# Nanobody recognition of a Streptomyces RelE/ParE family toxin

The target was a Streptomyces toxin of the RelE/ParE family, from a type II toxin-antitoxin system; the sequence may represent only one domain.

Target sequence: MTGWEFEYDGHALASWSALPAEQRLHLDGIAARLVAAAEVKYPDDPEYGDPGVSALLQVAETPWVVSYQLHRPRRRVYIVQILGPSA

Starting nanobody (VHH): DVQLQASGGGSVQAGGSLRLSCVASQNISNFVLLGWYRQVPGSQRERVALIFDDLLIYAGSVEGRFTISRDNAKNSIYLQMNNLKPEDSAVYYCRARGVHAYWGQGTQVTVSS

Modelled complex:
Amino acid sequence: MTGWEFEYDGHALASWSALPAEQRLHLDGIAARLVAAAEVKYPDDPEYGDPGVSALLQVAETPWVVSYQLHRPRRRVYIVQILGPSA
Amino acid sequence: DVQLQASGGGSVQAGGSLRLSCVASQNISNFVLLGWYRQVPGSQRERVALIFDDLLIYAGSVEGRFTISRDNAKNSIYLQMNNLKPEDSAVYYCRARGVHAYWGQGTQVTVSS
Repeated sequence: MTGWEFEYDGHALASWSALPAEQRLHLDGIAARLVAAAEVKYPDDPEYGDPGVSALLQVAETPWVVSYQLHRPRRRVYIVQILGPSA
Repeated sequence: DVQLQASGGGSVQAGGSLRLSCVASQNISNFVLLGWYRQVPGSQRERVALIFDDLLIYAGSVEGRFTISRDNAKNSIYLQMNNLKPEDSAVYYCRARGVHAYWGQGTQVTVSS
């Protein structure tokens, strides 16, 4: 069954991959919270006429700022940018 | 990895009650999202009840009749289902999400009129 998941998109994946394990775990925790929130907020497919793809969104959880996009038809949270002390 | 074992399904008359249990092989405090979905053959799984941190979220069709709860000491989540209706008949699956997400194998609930 296809469910909500998160993915680090191209540039963000490179940034994440370059971080120490502890920082990667912290970011994965933020991403897990974002995808869980999407699963709660969007139990259904988008309404007719709504492509179901969000604008670029941001969340700040010290020391990180994470940019992401919700894609409801695919049930994905795409992490597109990570900003922080080493990123 | 993480195993989720759902149980407590069965057959019951309309208006009756059942309590579902789901036991995890790991500490459930590791998950940000816990809950129950259900599926009727030929349909997608639909949300029934979720625990998101301390928030309890119910599908409108079950609100007031179903209660989700957790017991961290037993690594278990529960679904108390009261005033059951024939349309509640489905396979019920538990769900756990942290960084990775997991499903249980399901337990059948059948409500006859």

The site combined a helical face, running from D28 to V40 of the target, with strand residues E5 and F6 and nearby loops. It offered acidic side chains, including E5 and E39, alongside nonpolar ones such as A32, A36, A37 and V40.

All structures and outcomes described here were computed, not measured. Each round altered the best binder so far, called the reference, and was compared with it. Nanobody residues are numbered sequentially, without an antibody numbering scheme.

## Round 1: L50->R

Predicted affinity following L50->R decreased relative to the starting design. This CDR2 leucine had only grazed target V40, and arginine merely brushed E39 and V40, forming no salt bridge. Binder R47 lost its hydrogen bond to the target's V40 backbone, suggesting that the longer side chain disturbed its neighbours.

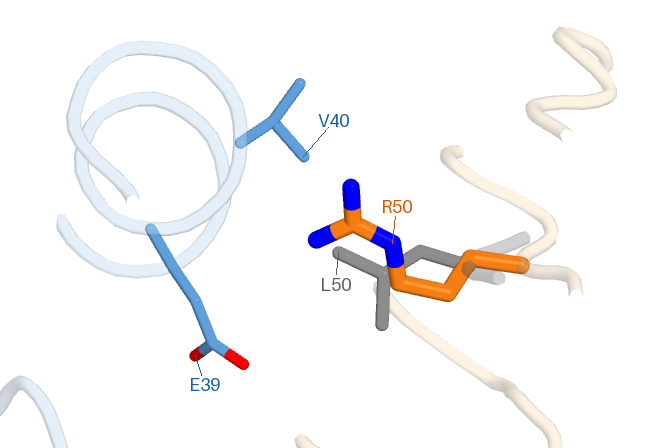
L50->R near target E39 and V40, with the old side chain gray, the new one orange and target residues blue. In every panel, a dashed line is a polar contact in that particular model; some don't hold up in repeat predictions, and the text doesn't count them.

## Round 2: R95->I

The modelled interface after R95->I was plausibly far less stable. This CDR3 arginine had formed a salt bridge with target E39, whereas isoleucine made no lasting contact, and binder L33 also lost touch with E39. A short hydrocarbon side chain probably left the carboxylate without an important partner. The starting design remained the reference.

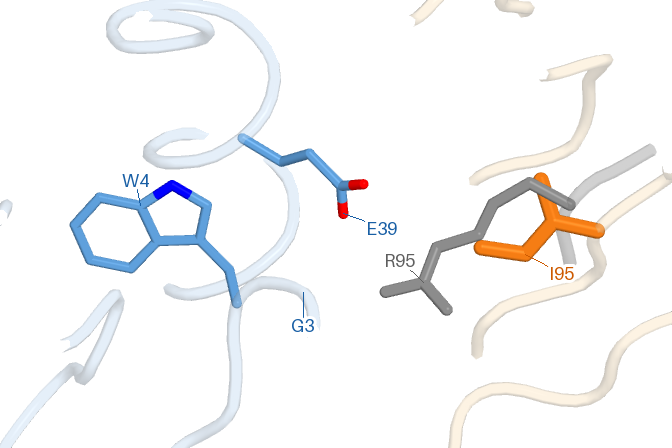
R95->I with target G3, W4 and E39.

## Round 3: G98->Y

Against the target, G98->Y made for a better predicted binder, which became the reference. Glycine and tyrosine alike only skimmed target A32. The gains lay elsewhere in CDR3: H100 met and hydrogen-bonded to target E5, while R97 traded contact with target A36 for A32. Replacing a flexible glycine may have settled the loop in a more useful shape.

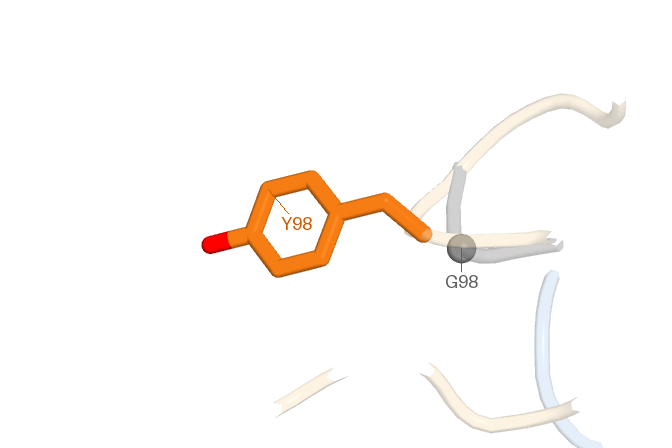
G98->Y, with no target residue close enough to be drawn.

## Round 4: H100->R

As for H100->R, the binder was predicted to bind better, and the change was kept. Histidine had rested against target E5 and F6 and hydrogen-bonded to E5. Arginine stayed against both, formed a salt bridge with E5 and hydrogen-bonded to the F6 backbone. Its long, positively charged side chain seemed well suited to an acidic strand with accessible backbone.

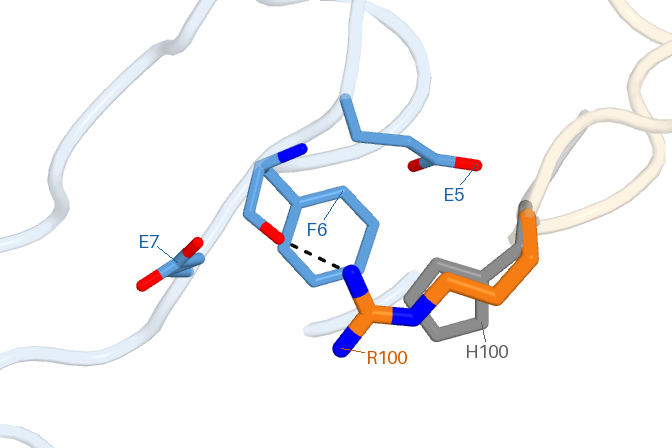
H100->R with target E5, F6 and E7.

## Round 5: R97->K

Computed affinity following R97->K fell below that of the reference. In CDR3, arginine had hydrogen-bonded to the target's W4 backbone, paired with E5 and lain against A32 and V35. Lysine kept the backbone bond but switched its salt bridge to E39 and left the helix contacts behind. Binder Y37 also lost its bond to target E39. Charge alone apparently could not replace the broad guanidinium group.

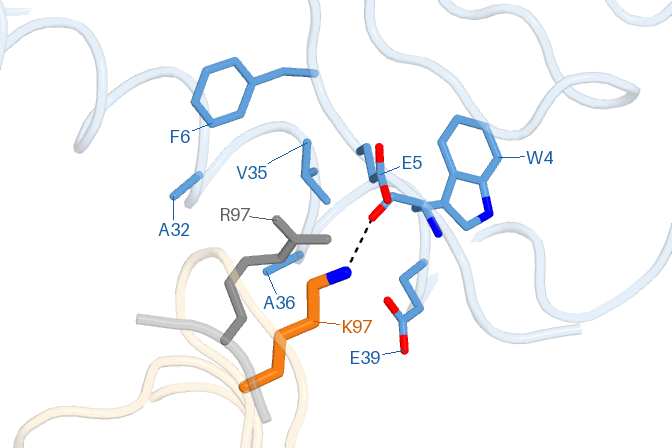
R97->K with target W4, E5, A32, V35 and E39.

## Round 6: L50->R

After L50->R, now made on the round 4 reference, the predicted interface was plausibly much less stable. Leucine had lightly touched target V40, but the arginine variant could not be placed reliably on the target. Both attempts suggested that this position accommodated a long, charged side chain poorly.

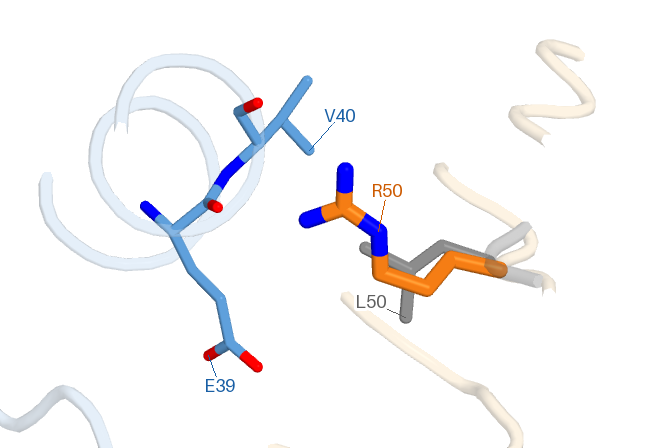
L50->R near target E39 and V40, with the variant laid onto the earlier design's pose.

## Round 7: R100->T

R100->T made for a far worse binder in the prediction. Threonine retained none of arginine's contacts with target E5 and F6, and the backbone of neighbouring binder A101 lost its hydrogen bond to E5. Short and uncharged, threonine presumably could not hold this part of CDR3 against the strand.

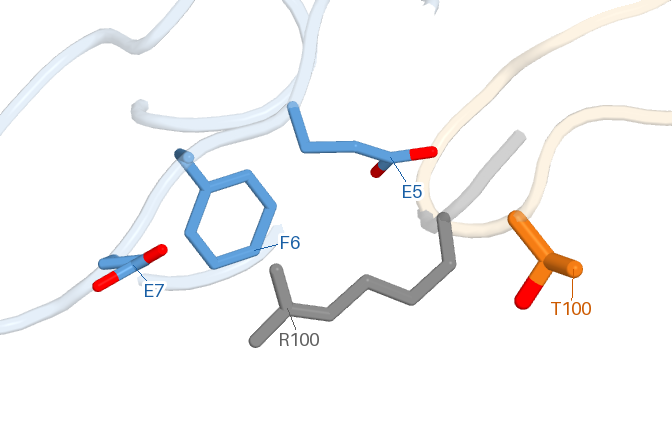
R100->T with target E5, F6 and E7.

## Round 8: R95->H and A101->K

With R95->H and A101->K together, the binder was expected to bind much worse. R95 had by then linked the target's W4 backbone and E39; histidine offered only a hydrogen bond to E39. K101 replaced alanine's backbone bond to target E5 with a salt bridge, while binder R100 lost its own, possibly through competition. The two changes' contributions could not be separated.

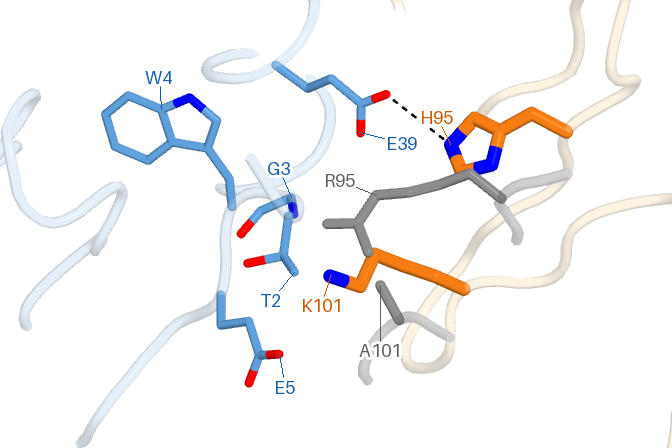
R95->H and A101->K with target W4, E5 and E39.

## Round 9: V99->M

Predicted affinity following V99->M dropped sharply. This CDR3 valine had nestled against target F6 and D28. Methionine touched D28 and G29 but left F6, and binder R100 lost its salt bridge with target E5. The compact, branched valine probably fitted between strand and helix in a way the longer chain could not.

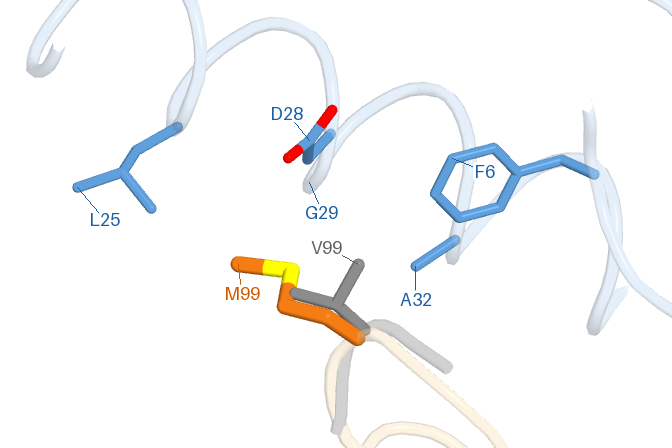
V99->M with target F6, D28 and G29.

## Round 10: R97->Q and Y98->L

The interface after R97->Q and Y98->L was modelled as far less stable, and no trustworthy arrangement emerged. R97 had engaged target W4, E5, A32 and V35, while Y98 had only grazed A32. Neutral glutamine could not supply a salt bridge, a plausible cost, although the leucine may also have contributed.

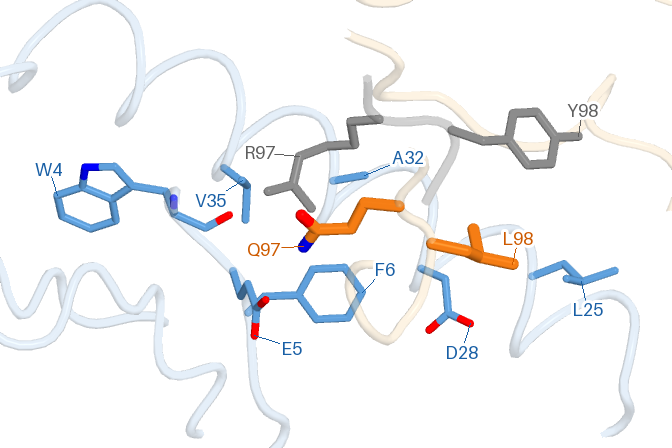
R97->Q and Y98->L with target W4, E5, A32 and V35.

## Round 11: F52->A

Against the target, F52->A gave a much poorer predicted binder. This CDR2 ring had covered target A36, A37 and V40, whereas alanine scarcely reached V40. Farther away, binder R100 lost its salt bridge with target E5. Small helix side chains present a shallow nonpolar surface, which probably needed a large partner to bury it.

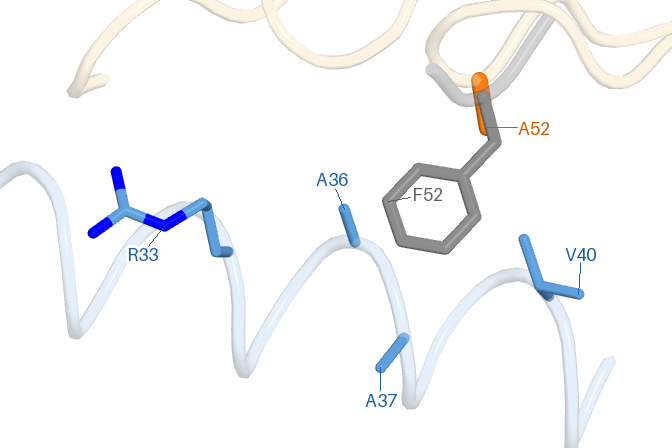
F52->A with target R33, A36, A37 and V40.

## Round 12: R95->V

As for R95->V, the binder ended up with far weaker predicted binding and no dependable position on the target. Valine had neither the reach nor the polar groups to reproduce arginine's bonds to target E39 and the W4 backbone, a likely explanation.

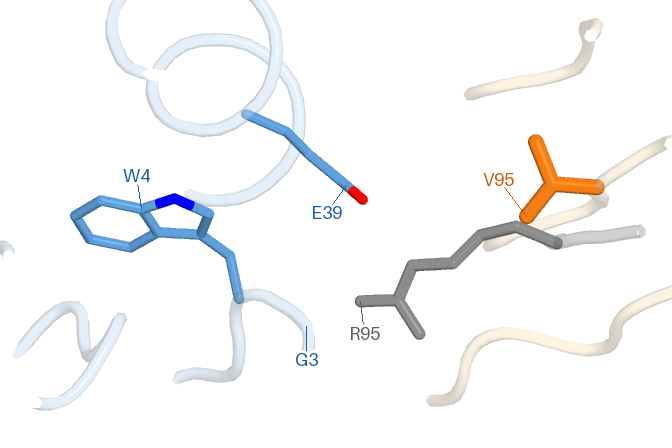
R95->V with target G3, W4 and E39.

## Round 13: R100->Y and A101->H

Following R100->Y and A101->H, computed affinity decreased greatly, and the complex could not be modelled with confidence. R100 had engaged target E5 and F6, and the A101 backbone had bonded to E5. Losing the positive charge or crowding the strand with rings could have been responsible; neither change was tested alone.

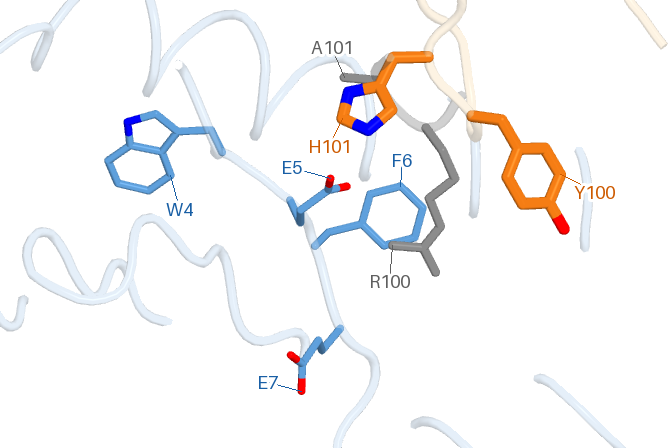
R100->Y and A101->H with target W4, E5, F6 and E7.

## Round 14: D54->G and L55->N

The predicted interface after D54->G and L55->N was plausibly more stable, and this variant became the reference. Neither CDR2 position touched the target consistently before or after, although binder L33 gained contact with target A36. The contacts did not readily explain the result. An easier turn or the removal of negative charge might have helped, but neither change could be credited individually.

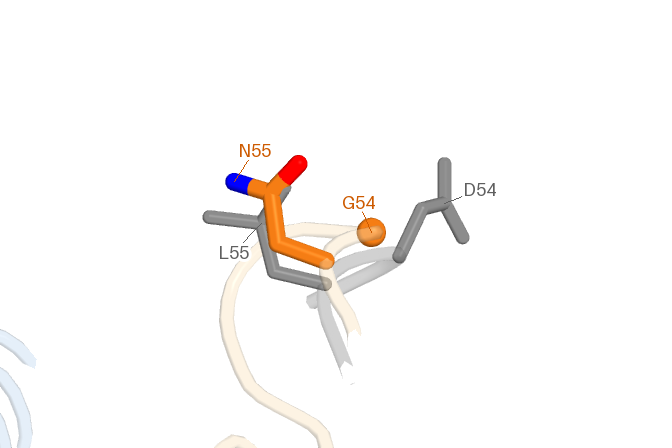
D54->G and L55->N, with no target residue close enough to be drawn.

## Round 15: R95->F

R95->F made for a far worse modelled binder than the new reference. Phenylalanine leaned against target E39 but provided neither the salt bridge nor arginine's hydrogen bond to the target's W4 backbone. Bulk evidently did not substitute for polar recognition.

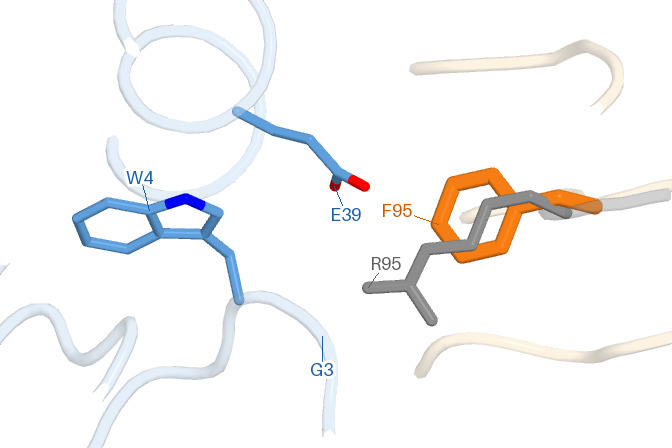
R95->F with target G3, W4 and E39.

## Round 16: F52->V

With F52->V, the binder was predicted to bind much worse, and its placement became uncertain. Valine was still hydrophobic but probably too small to span target A36, A37 and V40 as the ring had, consistent with the alanine result.

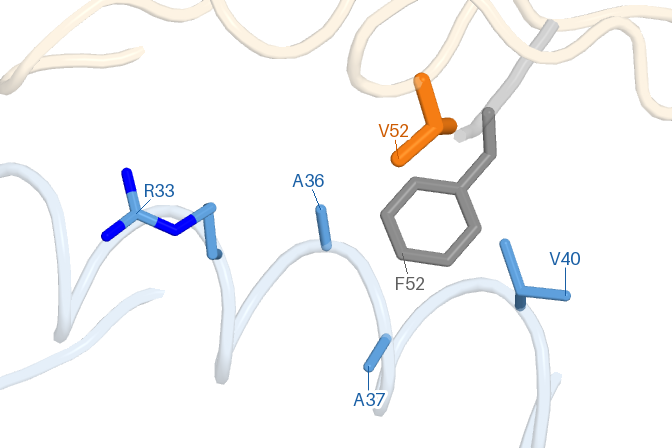
F52->V with target R33, A36, A37 and V40.

## Round 17: R95->K

Expected affinity following R95->K fell steeply. Lysine preserved the salt bridge with target E39 but lost the hydrogen bond to the W4 backbone, and binder L33 slipped off target E39. The position thus seemed to require arginine's spread of hydrogen-bond donors as well as its charge.

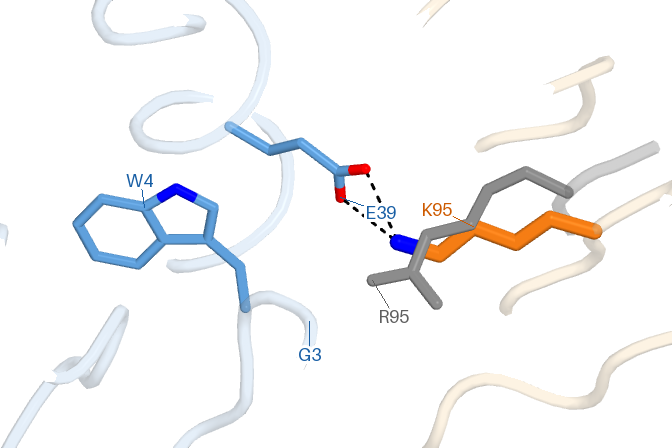
R95->K with target G3, W4 and E39.

## Round 18: R97->Y

After R97->Y, the computed interface was plausibly far less stable, with no convincing binding geometry. Arginine had joined target W4 and E5 to A32 and V35 on the helix. A rigid, neutral ring was probably unable to combine those polar and nonpolar roles.

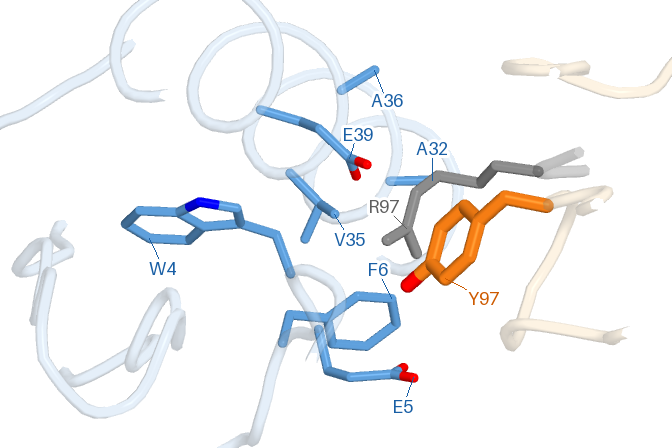
R97->Y with target W4, E5, A32 and V35.

## Round 19: L33->V

Against the target, L33->V made for a much worse predicted binder that could not be positioned reliably. This CDR1 leucine had lain against target A36 and E39. Valine, shorter and branched nearer the backbone, may have fallen short of the helix.

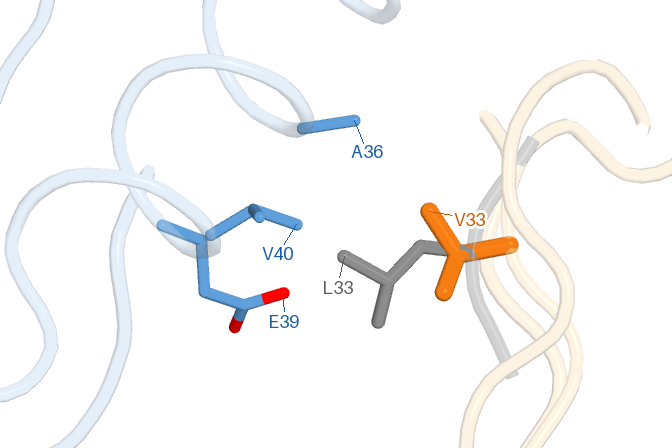
L33->V with target A36, E39 and V40.

## What the target asked of a binder

The best design came from round 14 and carried D54->G, L55->N, G98->Y and H100->R. It was predicted to bind far better than the starting nanobody, with a confidently modelled interface.

Final sequence: DVQLQASGGGSVQAGGSLRLSCVASQNISNFVLLGWYRQVPGSQRERVALIFDGNLIYAGSVEGRFTISRDNAKNSIYLQMNNLKPEDSAVYYCRARYVRAYWGQGTQVTVSS

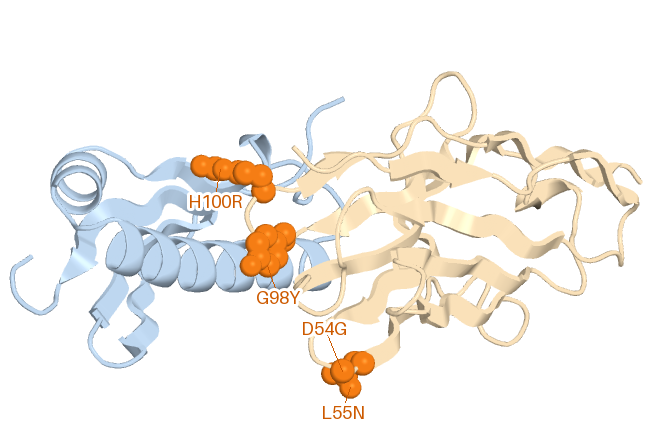
The final complex, with the target pale blue, the binder pale orange and side chains that differ from the start as orange spheres.

The predictions favored arginine at binder positions 95, 97 and 100. R95 paired with target E39, R97 and R100 paired with target E5, and each also bonded to the target's backbone at W4 or F6. Lysine was an inadequate substitute at both 95 and 97.

Around these charges, the models favored closely fitted nonpolar side chains: a large ring at 52 over target A36, A37 and V40, leucine at 33 against the helix, and compact valine at 99 beside target F6. Tyrosine at 98 and the G54 and N55 pair appeared to help indirectly. Framework residues Y37 and R47 added hydrogen bonds to target E39 and the V40 backbone, but were never varied.

The predictions argued against replacing any of the three CDR3 arginines, shrinking 33 or 52, lengthening 99 to methionine, or placing arginine at 50.